# Fitting a nanobody to the helical face of a cellobiose-specific PTS IIA protein

A glycine set within a helix is the most distinctive residue of this site, because it leaves backbone exposed where a side chain would normally stand. It belongs to the cellobiose-specific IIA component of a phosphotransferase system (PTS) from an Erysipelotrichaceae bacterium. The binder was a 122-residue nanobody. Nothing here was measured: the structures are models, and every verdict on binding is a prediction drawn from the modeled interface.

Target sequence: MKNMELTCFNIISNAGAAKSAFLDALSAIKIKQFDSAKTKLKEGEHFLREAHKTHMGIISQEASGIKTEFSLLLMHAEDQINTAEIIKILVDELIQLYPKK

Starting nanobody: QVQLQESGGGLVQAGGSLRLSCAASGSSVSRSIMGWYRQAPGKEREFVATISFTGSASYADSVKGRFTISRDNAKNTVYLQMNSLKPEDTAVYYCAVNVVDLDPLGRSKRYWGQGTQVTVSS

Predicted starting complex, target first:
């Protein structure tokens, strides 16, 4: 398996885990499980940081002169990290619409 | 369908060590994120460590420097080496696997093991 292919799947996996955690946090808020929601938000942020760390590895390689080959898998990885960020932003805003107790 | 089998828990004196194992089987586990979580009595389940299938590991602050997560991709097995154990580490430890499913939104599905008890006496 190519190193870039493994890197892209790493991004996709972490982004997916982040999306799940953020949406689970929103679900927990809806049923007033505030401590559970806080835990799930921290978990989502953890997975998102891991996705970003991996993504910055690609950026660093290009900055050092190692060219990145484009592929549909790479484009998918980029899309997935971006959508995870968008979901985080929306969940953060939606949570503020719920009364805290 | 993912099946998880944990082992390695037990009773240990403070300062001691334990090594937990979790073997995963089922579809899509080869590209999964594997991790360990723990739940002490009366507390919510908390993150301990994760490792990607490329070997990138991350740890909770409370265990950094004492615990090491590793994986054997050929066996789809994740390990947690726990050193310098403290009574505060007493908990049921759960193996978890996150797999990207056929979910249209690209969300992952998380599978949990049954848990293994770790008890650290003073």
């Amino acid at each position: 398996m190519k190193n870039m292919e493994l890197t892209c799947f790493n991004i996709i996996s972490n982004a997916g885990a982040a999306k799940s955690a953020f949406l689970d946090a929103l679900s927990a808020i809806k049923i007033k499980q505030f401590d559970s929601a806080k835990t799930k938000l921290k978990e989502g942020e953890h997975f998102l940081r891991e996705a970003h760390k991996t993504h910055m590895g690609i950026i660093s390689q290009e900055a050092s002169g190692i060219k990145t080959e484009f592929s549909l898998l790479l484009m998918h990885a980029e899309d997935q990290i971006n959508t995870a960020e968008i979901i985080k932003i929306l969940v953060d805003e939606l949570i503020q619409l719920y009364p805290k107790k | 369908q993912v099946q998880l089998q944990e082992s390695g828990g037990g009773l240990v004196q403070a300062g001691g060590s334990l090594r937990l194992s979790c073997a995963a089987s089922g579809s899509s586990v080869s590209r999964s994120i594997m991790g360990w979580y723990r739940q002490a009595p009366g507390k919510e389940r908390e993150f301990v460590a994760t490792i990607s299938f490329t070997g990138s590991a991350s740890y909770a602050d409370s265990v950094k420097g004492r615990f090491t997560i590793s994986r054997d991709n050929a066996k789809n097995t994740v390990y947690l080496q726990m050193n310098s154990l403290k009574p505060e580490d007493t908990a049921v430890y759960y193996c978890a696997v996150n797999v990207v499913d056929l979910d249209p939104l690209g969300r992952s599905k998380r599978y949990w093991g049954q848990g293994t008890q770790v008890t650290v006496s003073s």

Numbering runs sequentially along each chain, without an antibody numbering scheme. Both chains have an F47, so I always say whose is meant.

That glycine is target G16. At the start, the nanobody's CDR3 lay along the target from I12 past G16 to L23, and also reached E43. CDR1 covered target F9, S13, N14 and F47, while CDR2 met L6, F9, N10 and the region around H46 and E50. Each step changed the baseline, meaning the best design up to that point.

## Step 1: F53P

Binder F53, in CDR2, packed against target L6 and F9. With F53P, predicted binding came out much stronger than for the starting design, and the variant became the baseline.

The proline kept L6 and traded F9 for N10, and binder T54 also settled against N10. Some contacts disappeared elsewhere, including the backbone hydrogen bond from binder R31 to target S13. Proline is compact and restricts the backbone, so it plausibly held this turn in a shape that suited the helix.

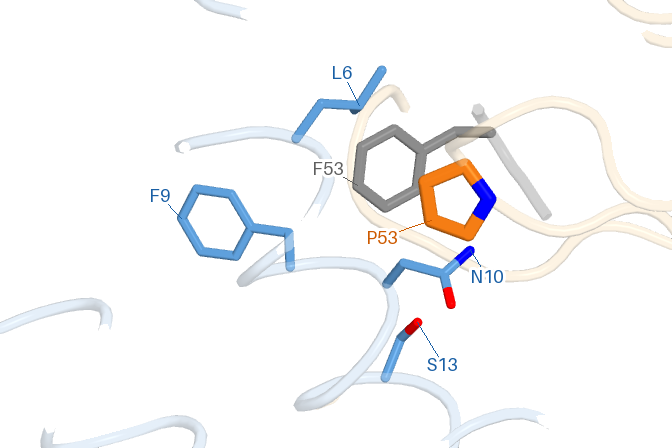
F53P beside target L6, F9, N10 and S13, with the old side chain gray, the new one orange and target residues blue. These views use one predicted model apiece and draw its polar contacts as dashes; the text goes by what most predictions agree on, which may be fewer bonds.

## Step 2: R31L+L105Y+S108V

Binder R31 in CDR1 rested on target F9. In CDR3, L105 made a backbone hydrogen bond to target K19, and S108 used its backbone to bond with G16 and S20. Predicted affinity after the three changes stood far below the baseline's.

L31 kept F9 and added a backbone bond to S13, and Y105 kept the K19 bond. V108 packed on G16 and A17 and held S20, but lost the backbone pairing with G16. CDR2 also lost hydrogen bonds to target H46 and E50. The extra packing apparently did not pay for those polar contacts, though no single change could be blamed.

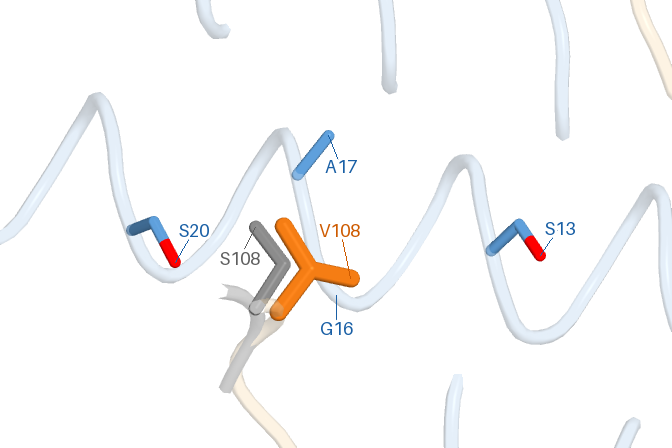
S108V with target S13, G16, A17 and S20.

## Step 3: N98V

Binder N98, near the start of CDR3, only grazed target A17 and F47. Modeling N98V suggested far poorer binding, so it was dropped.

The variant could not be placed on the target with confidence, which left no contacts to interpret. Valine is branched and lacks asparagine's hydrogen-bonding amide, so it may have disturbed how the loop sat among its neighbors in this baseline.

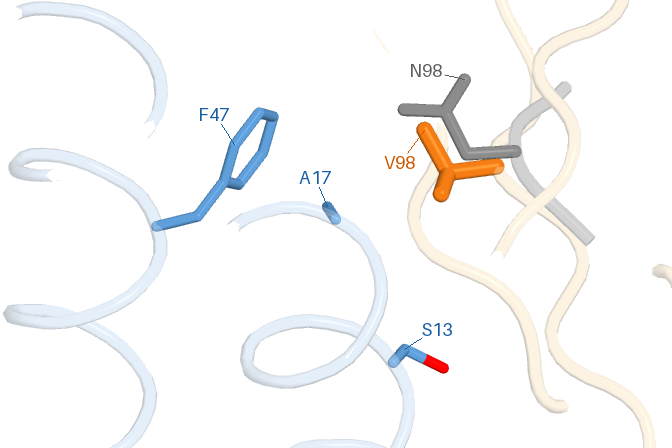
N98V near target S13, A17 and F47.

## Step 4: I33M+S56H+G106D

Binder I33 in CDR1 packed on target S13, N14 and F47. S56 in CDR2 hydrogen-bonded to E50, and G106 in CDR3 brushed G16, K19 and Q80. When evaluated together, these changes hurt predicted binding badly.

No reliable pose emerged. A longer side chain at 33, a ring at 56 and a charge in place of a flexible glycine could each have interfered, and this step could not separate them.

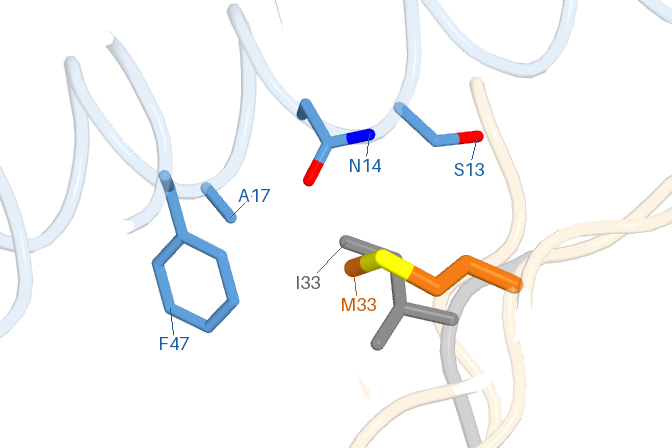
I33M among target S13, N14, A17 and F47.

## Step 5: N98T+L105T+G106L

All three positions were in CDR3, where N98 and G106 touched the target only lightly and L105 had its backbone bond to K19. The predicted interaction was essentially unaffected, and the baseline stayed.

T98 still skimmed target A17, while T105 and L106 made no lasting contact, and binder S108 lost its pairing with G16. Meanwhile binder R31, T50 and S52 gained hydrogen bonds to target S13, H46 and N14, respectively. Gains in the other loops may have offset a looser CDR3.

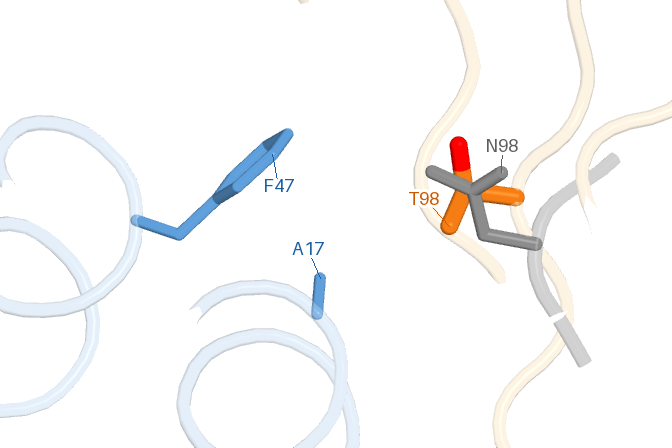
N98T next to target A17 and F47.

## Step 6: I33P

Binder I33 spanned target S13, N14 and F47. With I33P, computed binding came out far weaker than for the baseline, and the change was set aside.

Proline reached only S13, and binder S58 lost its hydrogen bond to target H46. The shorter side chain probably left space that nothing else in this design filled.

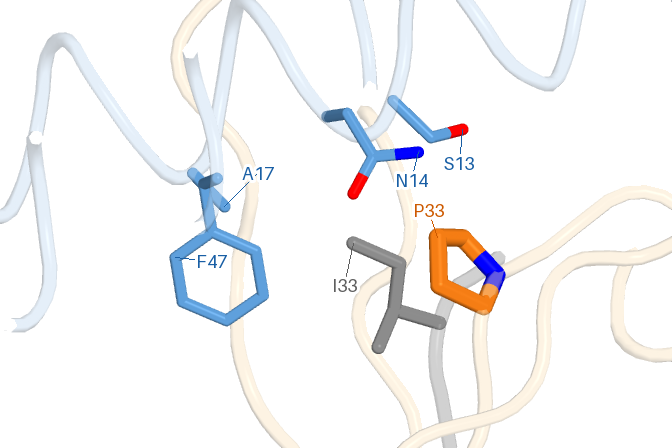
I33P facing target S13, N14, A17 and F47.

## Step 7: R31L+P53F+S108V

Binder R31 lay on target F9, P53 lay on L6 and N10, and S108 bonded to G16 and S20. Predicted affinity after these changes stood below the baseline's.

L31 kept F9, and V108 again exchanged the G16 backbone bond for packing on G16 and A17. The restored phenylalanine touched only L6, and binder T54 stopped packing on L6 and N10. That fit the idea that proline organized the turn, although the accompanying changes blurred the test.

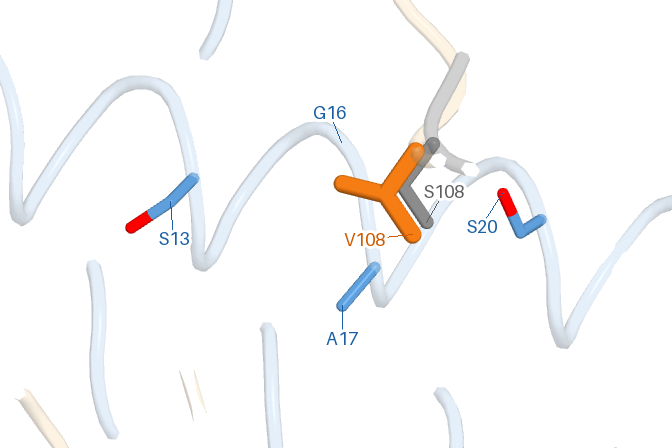
S108V alongside target S13, G16, A17 and S20.

## Step 8: S28G+I33P+N98V

Binder S28 in CDR1 had no persistent target contact. I33 covered target S13, N14 and F47, and N98 lay at the fringe of A17 and F47. Modeling the trio suggested better binding, and all three changes joined P53 in the new baseline.

G28 stayed out of contact, while P33 and V98 both packed on target S13. CDR2 rearranged its contacts: T50 packed on target E50 and the A57 backbone bonded to K53, as T54 let go of N10 and S56 of E50. Binder F47 regained target H46.

I33P and N98V had each been strongly unfavorable alone. Perhaps the smaller proline made room for valine, which in turn made up for the lost packing. The pair was never tested without S28G, however, so added flexibility in CDR1 may also have mattered.

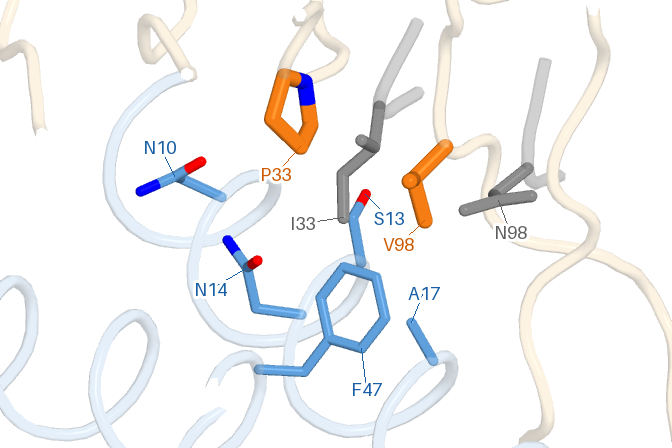
I33P and N98V around target N10, S13, N14, A17 and F47.

## Step 9: P33Y+L105P+R110N

Binder P33 sat on target S13, and the L105 backbone bonded to K19. R110 in CDR3 formed a salt bridge with target E43 and packed on target F47. This combination cost a great deal of predicted binding.

The model found no convincing pose. Asparagine cannot supply the salt bridge, proline constrains the backbone, and tyrosine needs far more room at 33, so there were several possible causes.

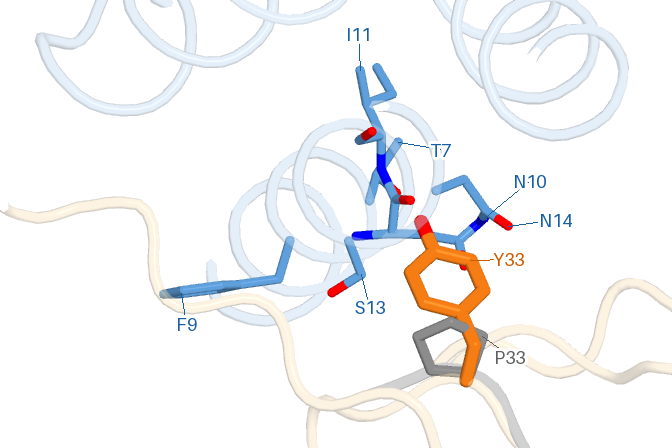
P33Y near target F9, N10, S13 and N14, with the variant laid onto the earlier design's pose.

## Step 10: P33I+V98N+S108A

Binder P33 and V98 both leaned on target S13. By now S108 packed on S13 and G16 and hydrogen-bonded to the S13 backbone, besides bonding to G16 and S20. The predicted interaction suffered heavily.

I33 recovered its old contacts and N98 merely grazed target F47, but the contacts with H46, E50 and K53 gained in step 8 vanished. A108 kept the backbone bonds to G16 and S20 but, lacking a hydroxyl, lost the one to S13. G28 was still present, so it evidently could not sustain the newer arrangement in this variant.

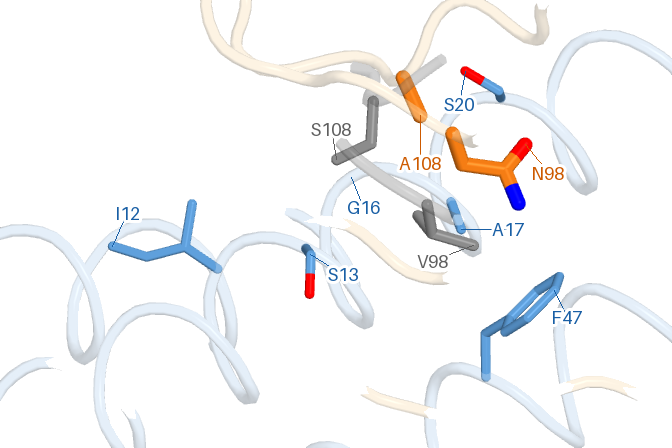
S108A and V98N with target I12, S13, G16, A17, S20 and F47.

## Step 11: P33Y

Binder P33 had target S13 as its partner. With P33Y alone, modeled binding came out far weaker than for the baseline.

The tyrosine packed on target F9 instead, and the nanobody shifted. Binder R31 lost F9, and packing on target H46 and E50 went too, although CDR3 picked up contacts with A17 and L23. The ring was probably too large for the space over S13.

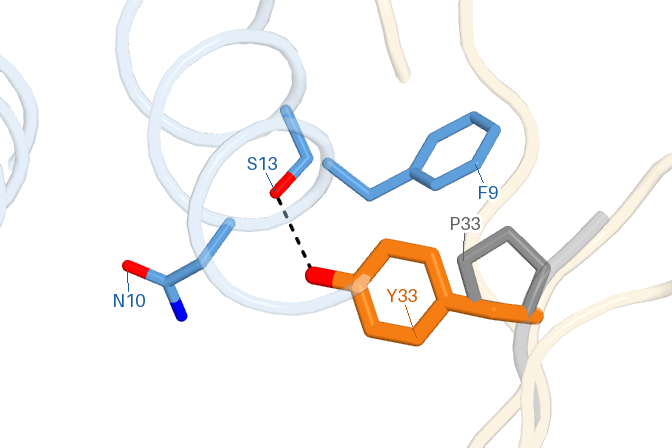
P33Y by target F9, N10 and S13, with the old binder laid onto the new pose.

## Step 12: R31L+S56F+G106Y

Binder R31 packed on target F9, S56 was marginally in touch with K53, and G106 skirted G16, K19 and Q80. Predicted affinity after these changes stood below the baseline's.

Y106 reached target H76 and Q80, L31 kept F9, and F56 found no steady partner. Binder T50 and A57 lost target E50 and K53, and S108 stopped packing on S13. New contact at the edge seemingly did not make up for loosening the established interface.

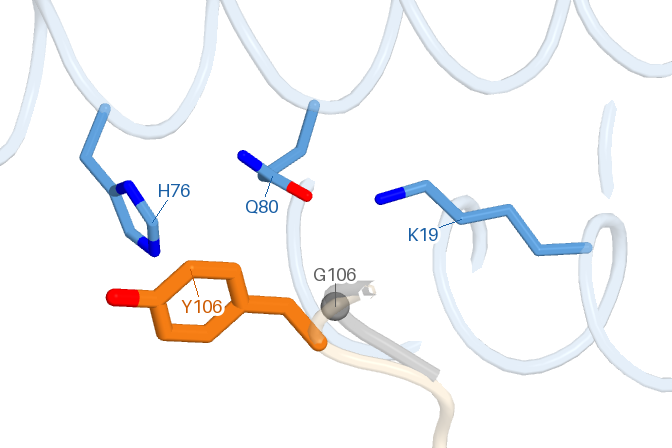
G106Y with target K19, H76 and Q80.

## Step 13: S58N+V98S+R110M

Binder S58 in CDR2 hydrogen-bonded to target E50 and K53, V98 packed on S13, and R110 engaged target E43 and F47. Modeling these changes suggested much poorer binding.

No trustworthy pose was obtained. As in step 9, the charge facing E43 was gone, which hinted that the salt bridge mattered. Both variants also altered the packing on S13, so that remained a hint.

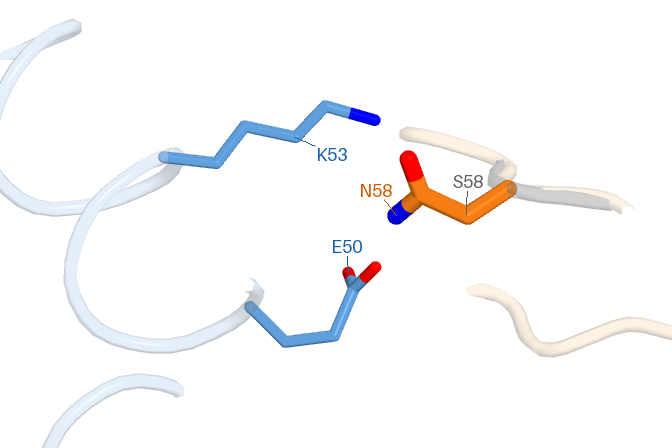
S58N near target E50 and K53, with the variant laid onto the earlier design's pose.

## Step 14: R31L

Binder R31 lay against the ring of target F9. Evaluated on its own, R31L hurt predicted binding severely.

Leucine packed on F9 too, so the contacts did not explain the loss. Arginine can offer an aromatic ring a cation–π interaction that leucine cannot, but that is conjecture here. The result did make R31L a suspect in steps 2, 7 and 12.

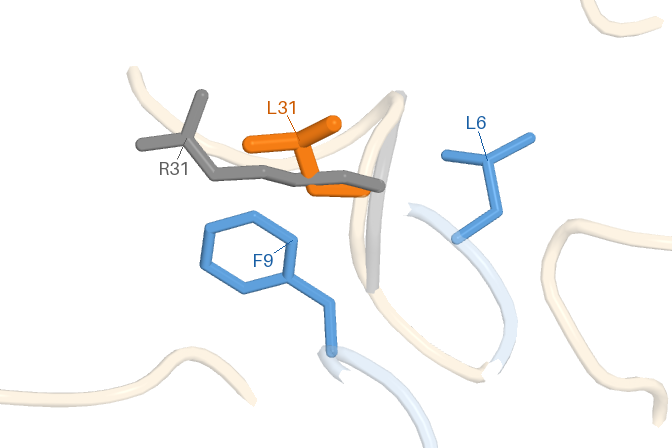
R31L beside target L6 and F9.

## Step 15: S108V

Binder S108 nestled against target S13 and G16, hydrogen-bonding to both and to S20. The predicted interaction of the S108V variant suffered greatly.

Valine kept the packing but none of those bonds. Binder L105 and R107 also came away from target K19 and S20, despite new contacts elsewhere. Valine had lost the G16 backbone pairing in steps 2 and 7 as well, whereas alanine had kept it. A branched side chain probably prevented the close approach that the glycine allows.

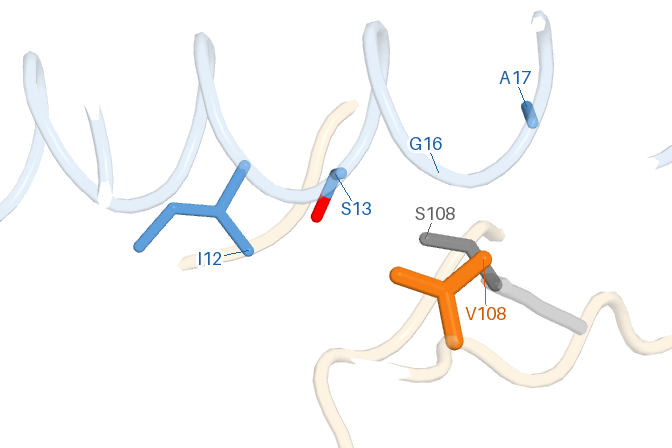
S108V against target I12, S13, G16 and A17.

## Step 16: L105F

Binder L105 held target K19 through its backbone. With L105F, predicted binding came out weaker than for the baseline.

The K19 bond survived, the ring added packing on target L23, and binder S108 gained A17. The contacts gave no reason for the decline, a reminder that touching more of the target need not improve a design.

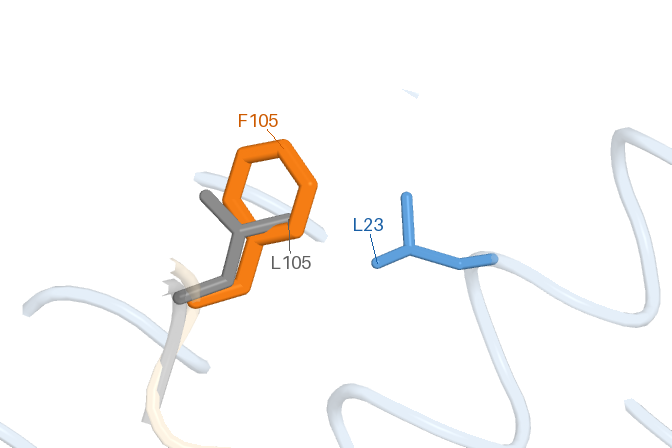
L105F near target L23.

## The best design and what the target wants

The best design came from step 8 and carried S28G+I33P+F53P+N98V. It had a confidently modeled interface and was predicted to bind far better than the starting nanobody.

Final nanobody: QVQLQESGGGLVQAGGSLRLSCAASGSGVSRSPMGWYRQAPGKEREFVATISPTGSASYADSVKGRFTISRDNAKNTVYLQMNSLKPEDTAVYYCAVVVVDLDPLGRSKRYWGQGTQVTVSS

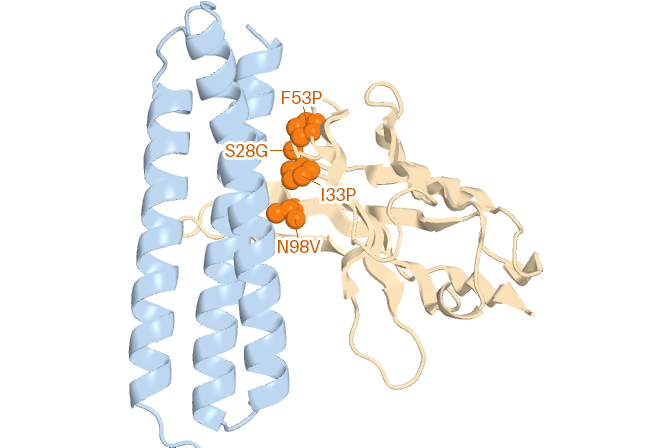
The whole final complex, with the target pale blue, the binder pale orange and side chains that differ from the start as orange spheres.

The predictions favored a close fit of compact side chains along the helix from target L6 to S20. Proline at binder 53 suited L6 and N10, and it was the only gain traced to a single change. Over target S13, P33 and V98 were favored together, in the company of G28, with V100 packing alongside on I12 and S13. Opposite G16, the models preferred serine at 108, small enough to allow backbone pairing and able to hydrogen-bond to the S13 backbone.

Around that core, they favored arginine at binder 31 against target F9 and leucine over phenylalanine at 105. R110 facing target E43 and S58 facing E50 and K53 also looked worth keeping, though neither was tested alone.

The predictions argued against tyrosine at 33, valine at 108, leucine at 31, and introducing P33 or V98 singly. Aromatic rings that reached outlying target residues such as L23, H76 and Q80 brought no predicted benefit in the variants tried.